Student: How does an antibody grip a site that combines acidic side chains, hydrophobic patches and a glycine-rich tail with few side chains to hold?

Tutor: That is the problem posed by this MoaD/ThiS family protein from a Thermotogota bacterium. The structures and effects we discuss come from computational prediction, with no binding measured.

Student: The target sequence is: MKVRFGGSVRNLLGVKELVVTSTSLNDIFREISDKISKEVQLELDYEEESTYLVIHNNGKVLKSWVVALYNGDSILASGQTNFSQDGELSILIPVGGG

The starting Fv, with heavy (HC) and light (LC) chains each numbered sequentially, is: VH: EVQLVESGGGLVKPGGSLKLSCTASGFTFSKFHMSWVRQTPEKRLEWVAFINKDGSEKYYPDTVKGRFTISRDNAENTLYLQMSSLKSEDTAIYYCARTADGTFKYWGLGTTLTVSS VL: DIQMTQSPSSLSASLGGRVTITCKASQDIHNLGAWYQHKPGKGPRLLIHYITQRLPGIPSRFSGSGSGRDYSFSISNLEPEDVATYYCLQFYIGYSFGAGTKLELK

Folding the sequences together gives this model.
């Protein structure tokens, strides 16, 4: 499964895309964390209707508002947390202008 | 019941300043990103400002950047828009909006700004 | 900035009919798009976000499609309550609305 990072997410993580073999959301981000040597998590907050990318680096925590799309569909809106291996997950920063 | 109530609109001469307020109730204000969106007399909708839930990130379109400042007081459940160097093009109904999942899901009824000589 | 070119500017259609509204983005918006309904004296109503995903309570006669730069919104089985102005929105880089489409019934 391909995971793409758009916009300034690429700068935060140091990569623009990865290929992962995991299919559950938690296992995908565990595999991403291992590959980039940074602890990275995706937090879906259904009450706040918001998704956050959480990055732990040297005891510091950065929490960025993002959207996560599986094959173009918001996973927050669909509630989907398990994916096919030949799909694509995109992590984008909405709104951020330059 | 989410409620957003805008106030502070009025008639201002070109070059003038005005501060809009939006009082929020029915939800935990500090958990949500907020925006200002306006409707022009031509019925165009235009985004004006965005602020994230803790106020640390703010975004503006080029049309208002440098003239408008969004802010929030999470203790008072209030969103603000400070406007300066007002132009006739700023004449609009200004809506307070709760941003959810990237878009504007809840809106107030608006407050009207008229910029005229 | 991303420009959203919405067409047509106005439509007149019969009760029970079907209409389609289009938006073309000046660049790829990566499915970060939405459709709004706006009636006078009210705030706009979000109908569809992420191009195709209807909000809870939105009838299935409202639909959205498209990808990349080209997006469409359709209303089937038109009802009197559908008289409104409709707007597309992109939220990939800032927010940009289309100019709107005023829908009237014949």
């Amino acid at each position: 499964m391909k995971v793409r990072f758009g916009g300034s997410v690429r700068n935060l993580l140091g990569v623009k895309e990865l290929v992962v073999t995991s299919t559950s959301l938690n296992d995908i981000f565990r595999e991403i964390s291992d590959k980039i040597s940074k602890e990275v998590q995706l937090e879906l907050d259904y009450e706040e209707e918001s998704t956050y990318l959480v990055i732990h680096n040297n005891g510091k925590v950065l929490k960025s508002w993002v959207v996560a799309l599986y094959n173009g569909d918001s996973i927050l809106a669909s509630g989907q947390t398990n994916f096919s291996q030949d799909g694509e997950l995109s992590i984008l920063i909405p709104v951020g202008g330059g | 019941e989410v409620q957003l109530v805008e106030s502070g609109g009025g008639l201002v001469k070109p070059g003038g300043s005005l501060k809009l307020s939006c009082t929020a109730s029915g939800f935990t204000f500090s958990k949500f990103h907020m925006s200002w969106v306006r409707q022009t007399p031509e019925k165009r909708l235009e985004w004006v400002a965005f602020i994230n839930k803790d106020g640390s990130e703010k975004y503006y379109p080029d049309t208002v950047k440098g003239r408008f400042t969004i802010s929030r007081d999470n203790a008072e459940n209030t969103l603000y828009l400070q406007m300066s160097s007002l132009k006739s093009e700023d004449t609009a109904i200004y809506y307070c909006a709760r941003t959810a999942d990237g878009t504007f899901k809840y809106w107030g009824l608006g407050t009207t700004l008229t910029v005229s000589s | 900035d991303i420009q959203m070119t919405q067409s047509p500017s106005s439509l007149s259609a019969s009760l029970g009919g079907r209409v389609t509204i289009t938006c073309k983005a000046s660049q790829d918006i990566h499915n970060l798009g939405a459709w709004y309904q706006h009636k006078p004296g009210k705030g706009p109503r979000l109908l569809i976000h992420y191009i195709t995903q209807r909000l809870p309570g939105i009838p299935s006669r409202f639909s959205g499609s498209g990808s990349g730069r080209d997006y469409s919104f359709s209303i089937s089985n038109l009802e009197p309550e559908d008289v409104a102005t409709y707007y597309c929105l992109q939220f990939y880089i800032g927010y940009s609305f289309g100019a709107g489409t005023k829908l009237e019934l014949k």

With this as the template, what does LC Q53->D do?

Tutor: Predicted affinity decreases sharply. In CDR-L2, Q53 lies against target D73 and S74 and hydrogen-bonds to the S74 backbone. The mutant cannot be placed reliably, so its contacts are unknown, but a shorter, negative side chain might lose that bond and repel D73.

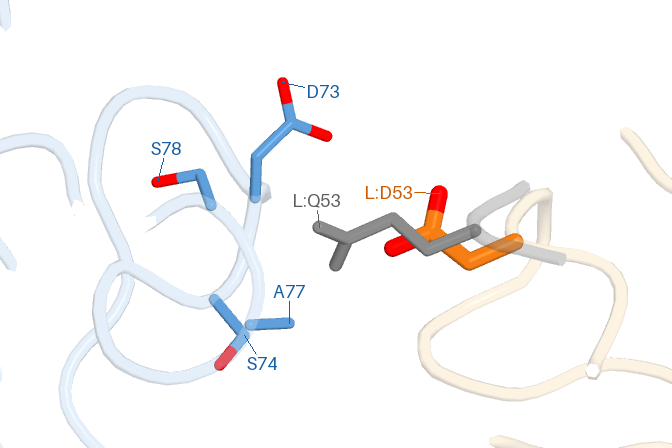
LC Q53->D near target D73, S74, A77 and S78, with the old side chain gray, the new one orange and target residues blue. The close-ups each come from a single predicted structure, whose polar contacts are dashed; the description keeps to bonds found in a majority of the models.

Student: And LC N31->L, in CDR-L1?

Tutor: It is predicted to bind much more weakly. Asparagine hydrogen-bonds to the backbone of target G72. Leucine still touches G72 but cannot make that bond, which probably outweighs a new contact between LC Y92 and target G98.

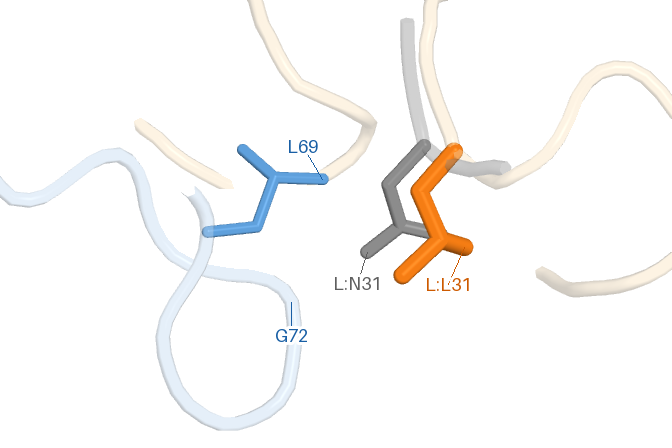
LC N31->L beside target L69 and G72.

Student: What about LC Y92->L, in CDR-L3?

Tutor: Predicted affinity increases, and this mutant becomes the template. Both residues bond backbone to backbone with target V95, while HC K105 loses some packing against target E49. Those contacts don't explain the gain; perhaps a smaller side chain fits better beside the tail.

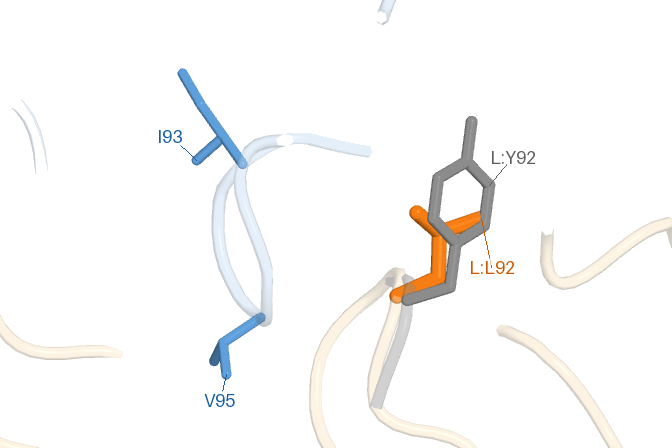
LC Y92->L with target I93 and V95.

Student: Next door, LC I93->T?

Tutor: That is expected to reduce affinity. Either side chain only grazes target V95, so the contacts offer no clear cause.

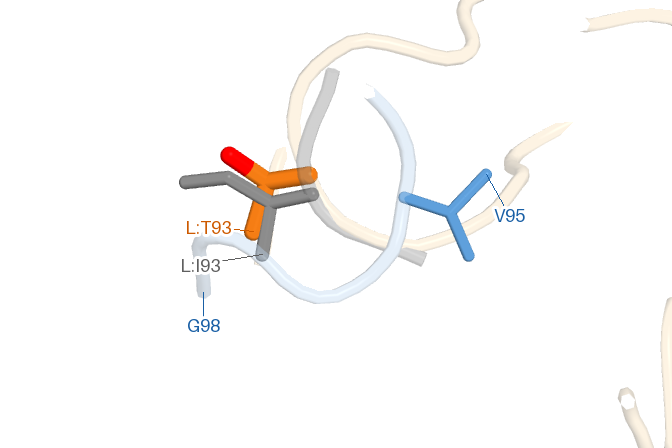
LC I93->T near target V95 and G98.

Student: How does LC G94->S fare?

Tutor: It is predicted to destabilize the complex greatly. Glycine bonds to the backbone of target V95, whereas serine merely brushes P94. LC F91 also loses its backbone bond to V95, and LC Q53 its bond to target S74. Despite new hydrophobic contacts elsewhere, the tail appears to lose its alignment with CDR-L3.

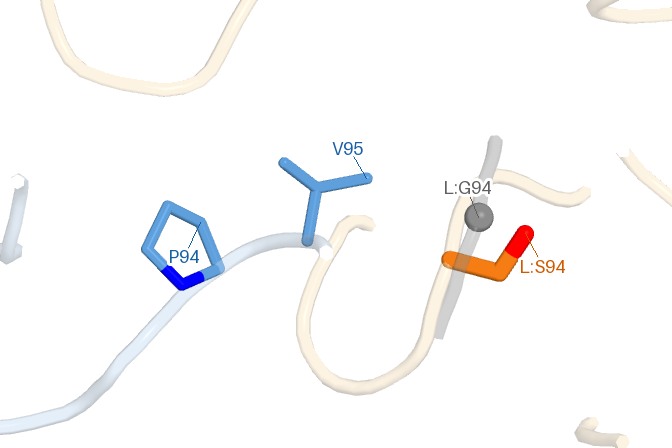
LC G94->S beside target P94 and V95.

Student: What if the template takes LC L92->W?

Tutor: Predicted affinity falls steeply. Leucine bonds to the target V95 backbone, but with tryptophan no dependable arrangement emerges. The order of leucine, then tyrosine, then tryptophan suggests limited room here.

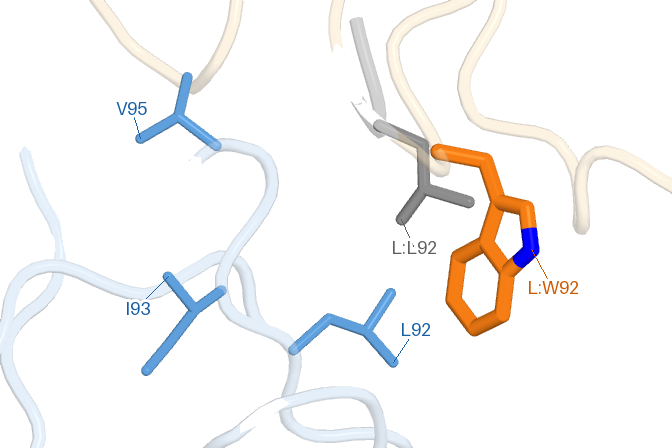
LC L92->W with target L92, I93 and V95.

Student: LC F91->Y adds just a hydroxyl. What happens?

Tutor: The mutant is predicted to bind far more weakly. Its backbone bond to target V95 survives, but HC D101 loses a hydrogen bond to target S74. The hydroxyl may disturb the neighboring loops, though the size of the effect is hard to explain.

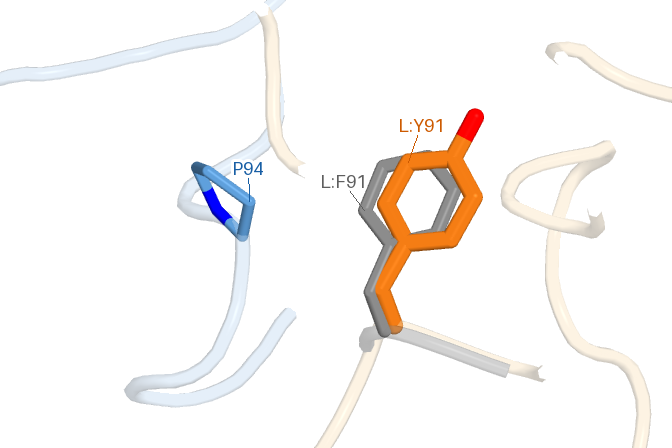
LC F91->Y next to target P94.

Student: On the other chain, HC H33->R?

Tutor: This replacement is expected to enhance affinity, and it joins LC L92 in the template. Histidine in CDR-H1 rests against target W65. Arginine keeps that contact and adds hydrogen bonds to target S50 and Y52, presumably through its longer reach and its guanidinium donors.

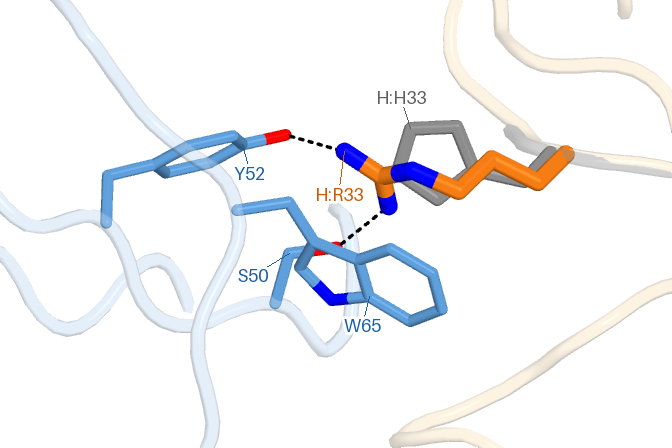
HC H33->R with target S50, Y52 and W65.

Student: Back in CDR-L3, what about LC G94->W?

Tutor: Predicted affinity decreases. Tryptophan retains the backbone bond to target V95 and adds packing against V95 and G96, while HC K31 gains contact with target E47. The contacts don't account for the loss. Since serine also fares poorly, the loop may need glycine's conformational freedom.

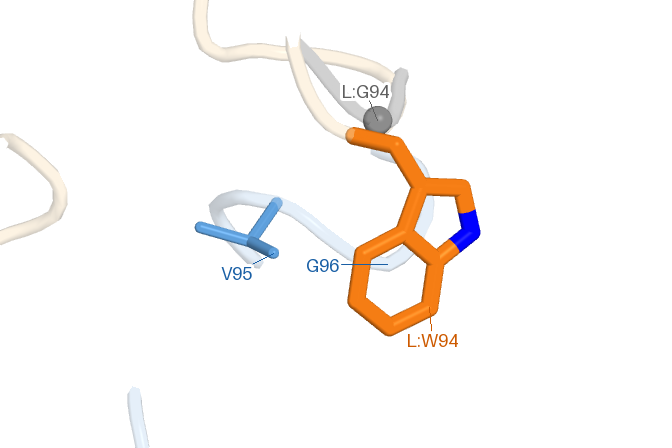
LC G94->W beside target V95 and G96.

Student: And LC H30->Q, in CDR-L1?

Tutor: Predicted affinity is essentially unchanged, so the template stays. Both side chains lean on target L92, a contact that apparently doesn't require a ring.

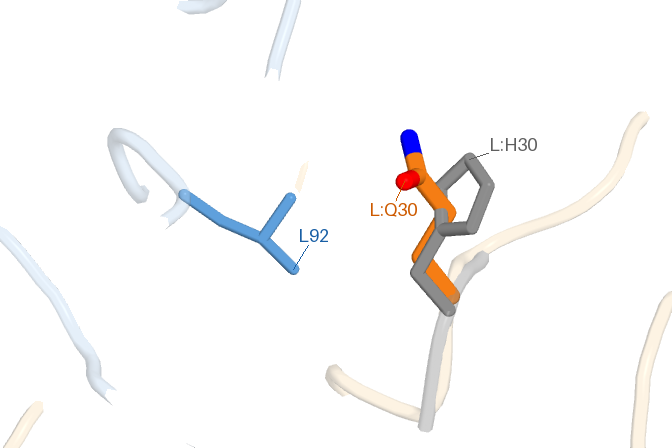
LC H30->Q beside target L92.

Student: What does LC Y50->R do?

Tutor: A large destabilization of the complex is predicted. This CDR-L2 tyrosine covers target V67, L69 and S74. The mutant's placement is too uncertain to read contacts from, but a flexible, charged chain is probably a poor substitute for a ring on that largely hydrophobic patch.

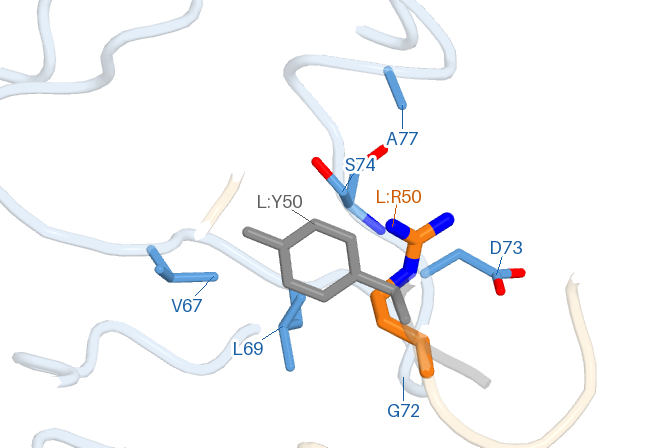
LC Y50->R among target V67, L69, G72, D73, S74 and A77.

Student: And the same replacement in CDR-L3, LC Y95->R?

Tutor: It is predicted to bind more weakly. Tyrosine sits against target V95, while arginine instead hydrogen-bonds to the G96 and G97 backbone. HC R33 and F50 gain contacts with the tail, but they and HC T99 lose their packing on target W65. That looks like an unfavorable trade.

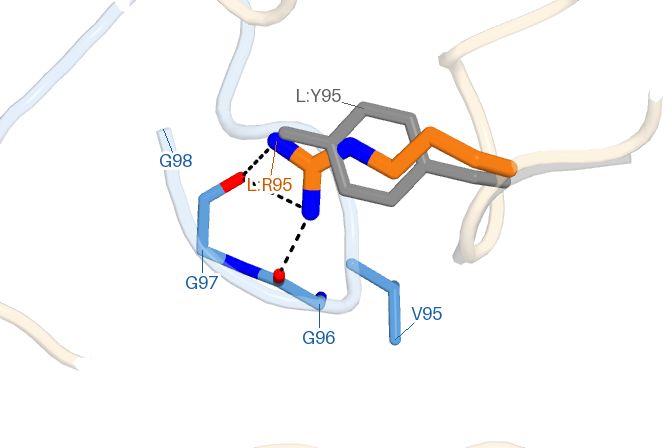
LC Y95->R with target V95, G96, G97 and G98.

Student: What about LC T52->Q, in CDR-L2?

Tutor: Expected affinity holds about steady, and the template keeps threonine. Either residue hydrogen-bonds to target D73, so donors of different lengths seem to serve.

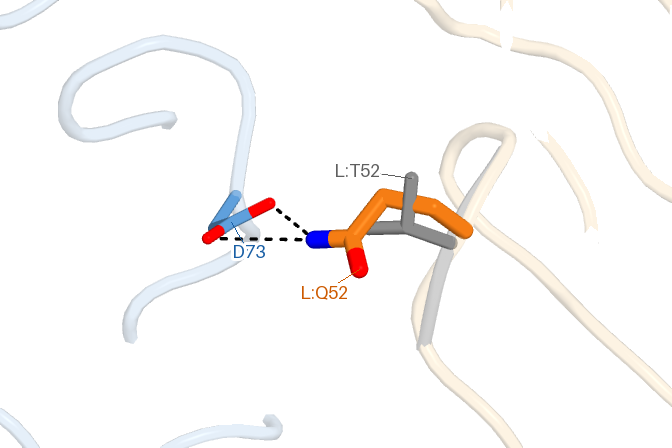
LC T52->Q beside target D73.

Student: How about HC R33->M?

Tutor: This is expected to reduce affinity greatly. Methionine still contacts target W65 but cannot keep the bonds to S50 and Y52, and LC L92 loses a backbone bond to target G97. Taken with histidine, this suggests that arginine's advantage comes from reaching those hydroxyls with a polar tip.

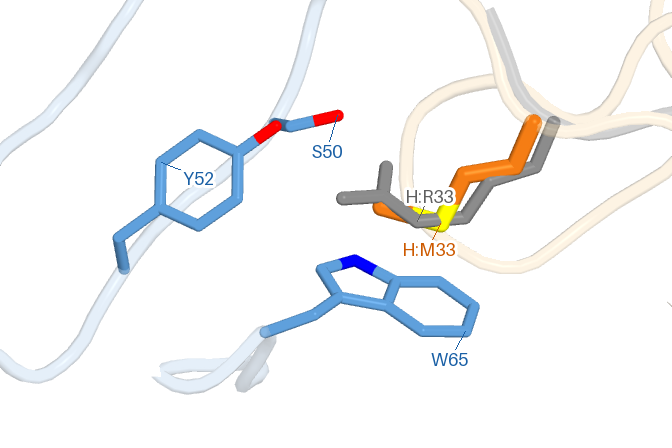
HC R33->M with target S50, Y52 and W65.

Student: And its neighbor, HC F32->H?

Tutor: No appreciable change in affinity is predicted, and the template stands. Either ring rests against target E48. HC R33 gains packing with target Y52 while LC L92 loses contact with target G98, shifts that may cancel.

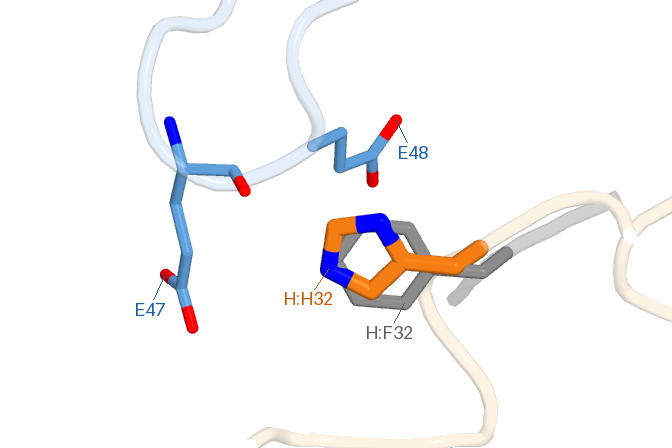
HC F32->H near target E47 and E48.

Student: Which design comes out best overall?

Tutor: The one carrying LC Y92->L and HC H33->R. It is predicted to bind far more tightly than the starting Fv, with a confidently modelled interface.

Its sequence is: VH: EVQLVESGGGLVKPGGSLKLSCTASGFTFSKFRMSWVRQTPEKRLEWVAFINKDGSEKYYPDTVKGRFTISRDNAENTLYLQMSSLKSEDTAIYYCARTADGTFKYWGLGTTLTVSS VL: DIQMTQSPSSLSASLGGRVTITCKASQDIHNLGAWYQHKPGKGPRLLIHYITQRLPGIPSRFSGSGSGRDYSFSISNLEPEDVATYYCLQFLIGYSFGAGTKLELK

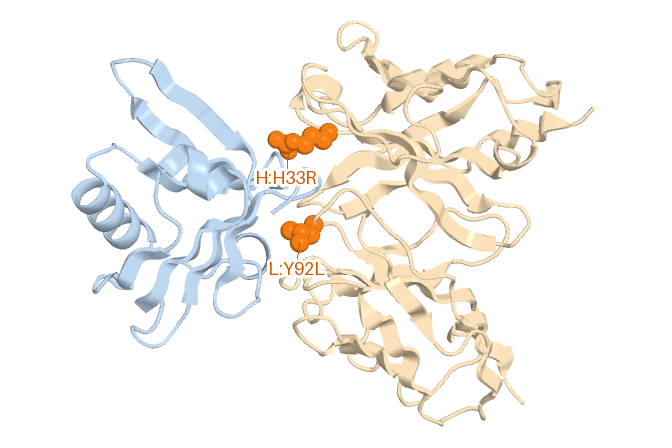
The whole final complex, with the target pale blue, the binder pale orange and side chains that differ from the start as orange spheres.

Student: So what does this target want from a binder?

Tutor: The predictions favor holding its tail by the backbone, with LC F91, L92 and G94 bonding to target V95. That loop does best with phenylalanine at 91, a modest hydrophobic residue at 92, isoleucine at 93, glycine at 94 and tyrosine at 95.

They also favor arginine at HC 33, reaching target S50 and Y52 while sharing W65 with HC F50 and T99. The patch at target V67 and L69 suits an aromatic LC Y50, and the G72 and S74 backbone suits the neutral amides LC N31 and Q53. In the model, HC K31, K53, R98 and K105 pair with target E47 to E49, though no replacement tests them. LC 30, LC 52 and HC 32 each tolerate the polar alternative tried.

The predictions argue against an acid at LC 53, a charge at LC 50, extra bulk at LC 91, 92 or 94, nonpolar replacements for the hydrogen bonders at LC 31 and HC 33, and new tail contacts gained at the expense of target W65.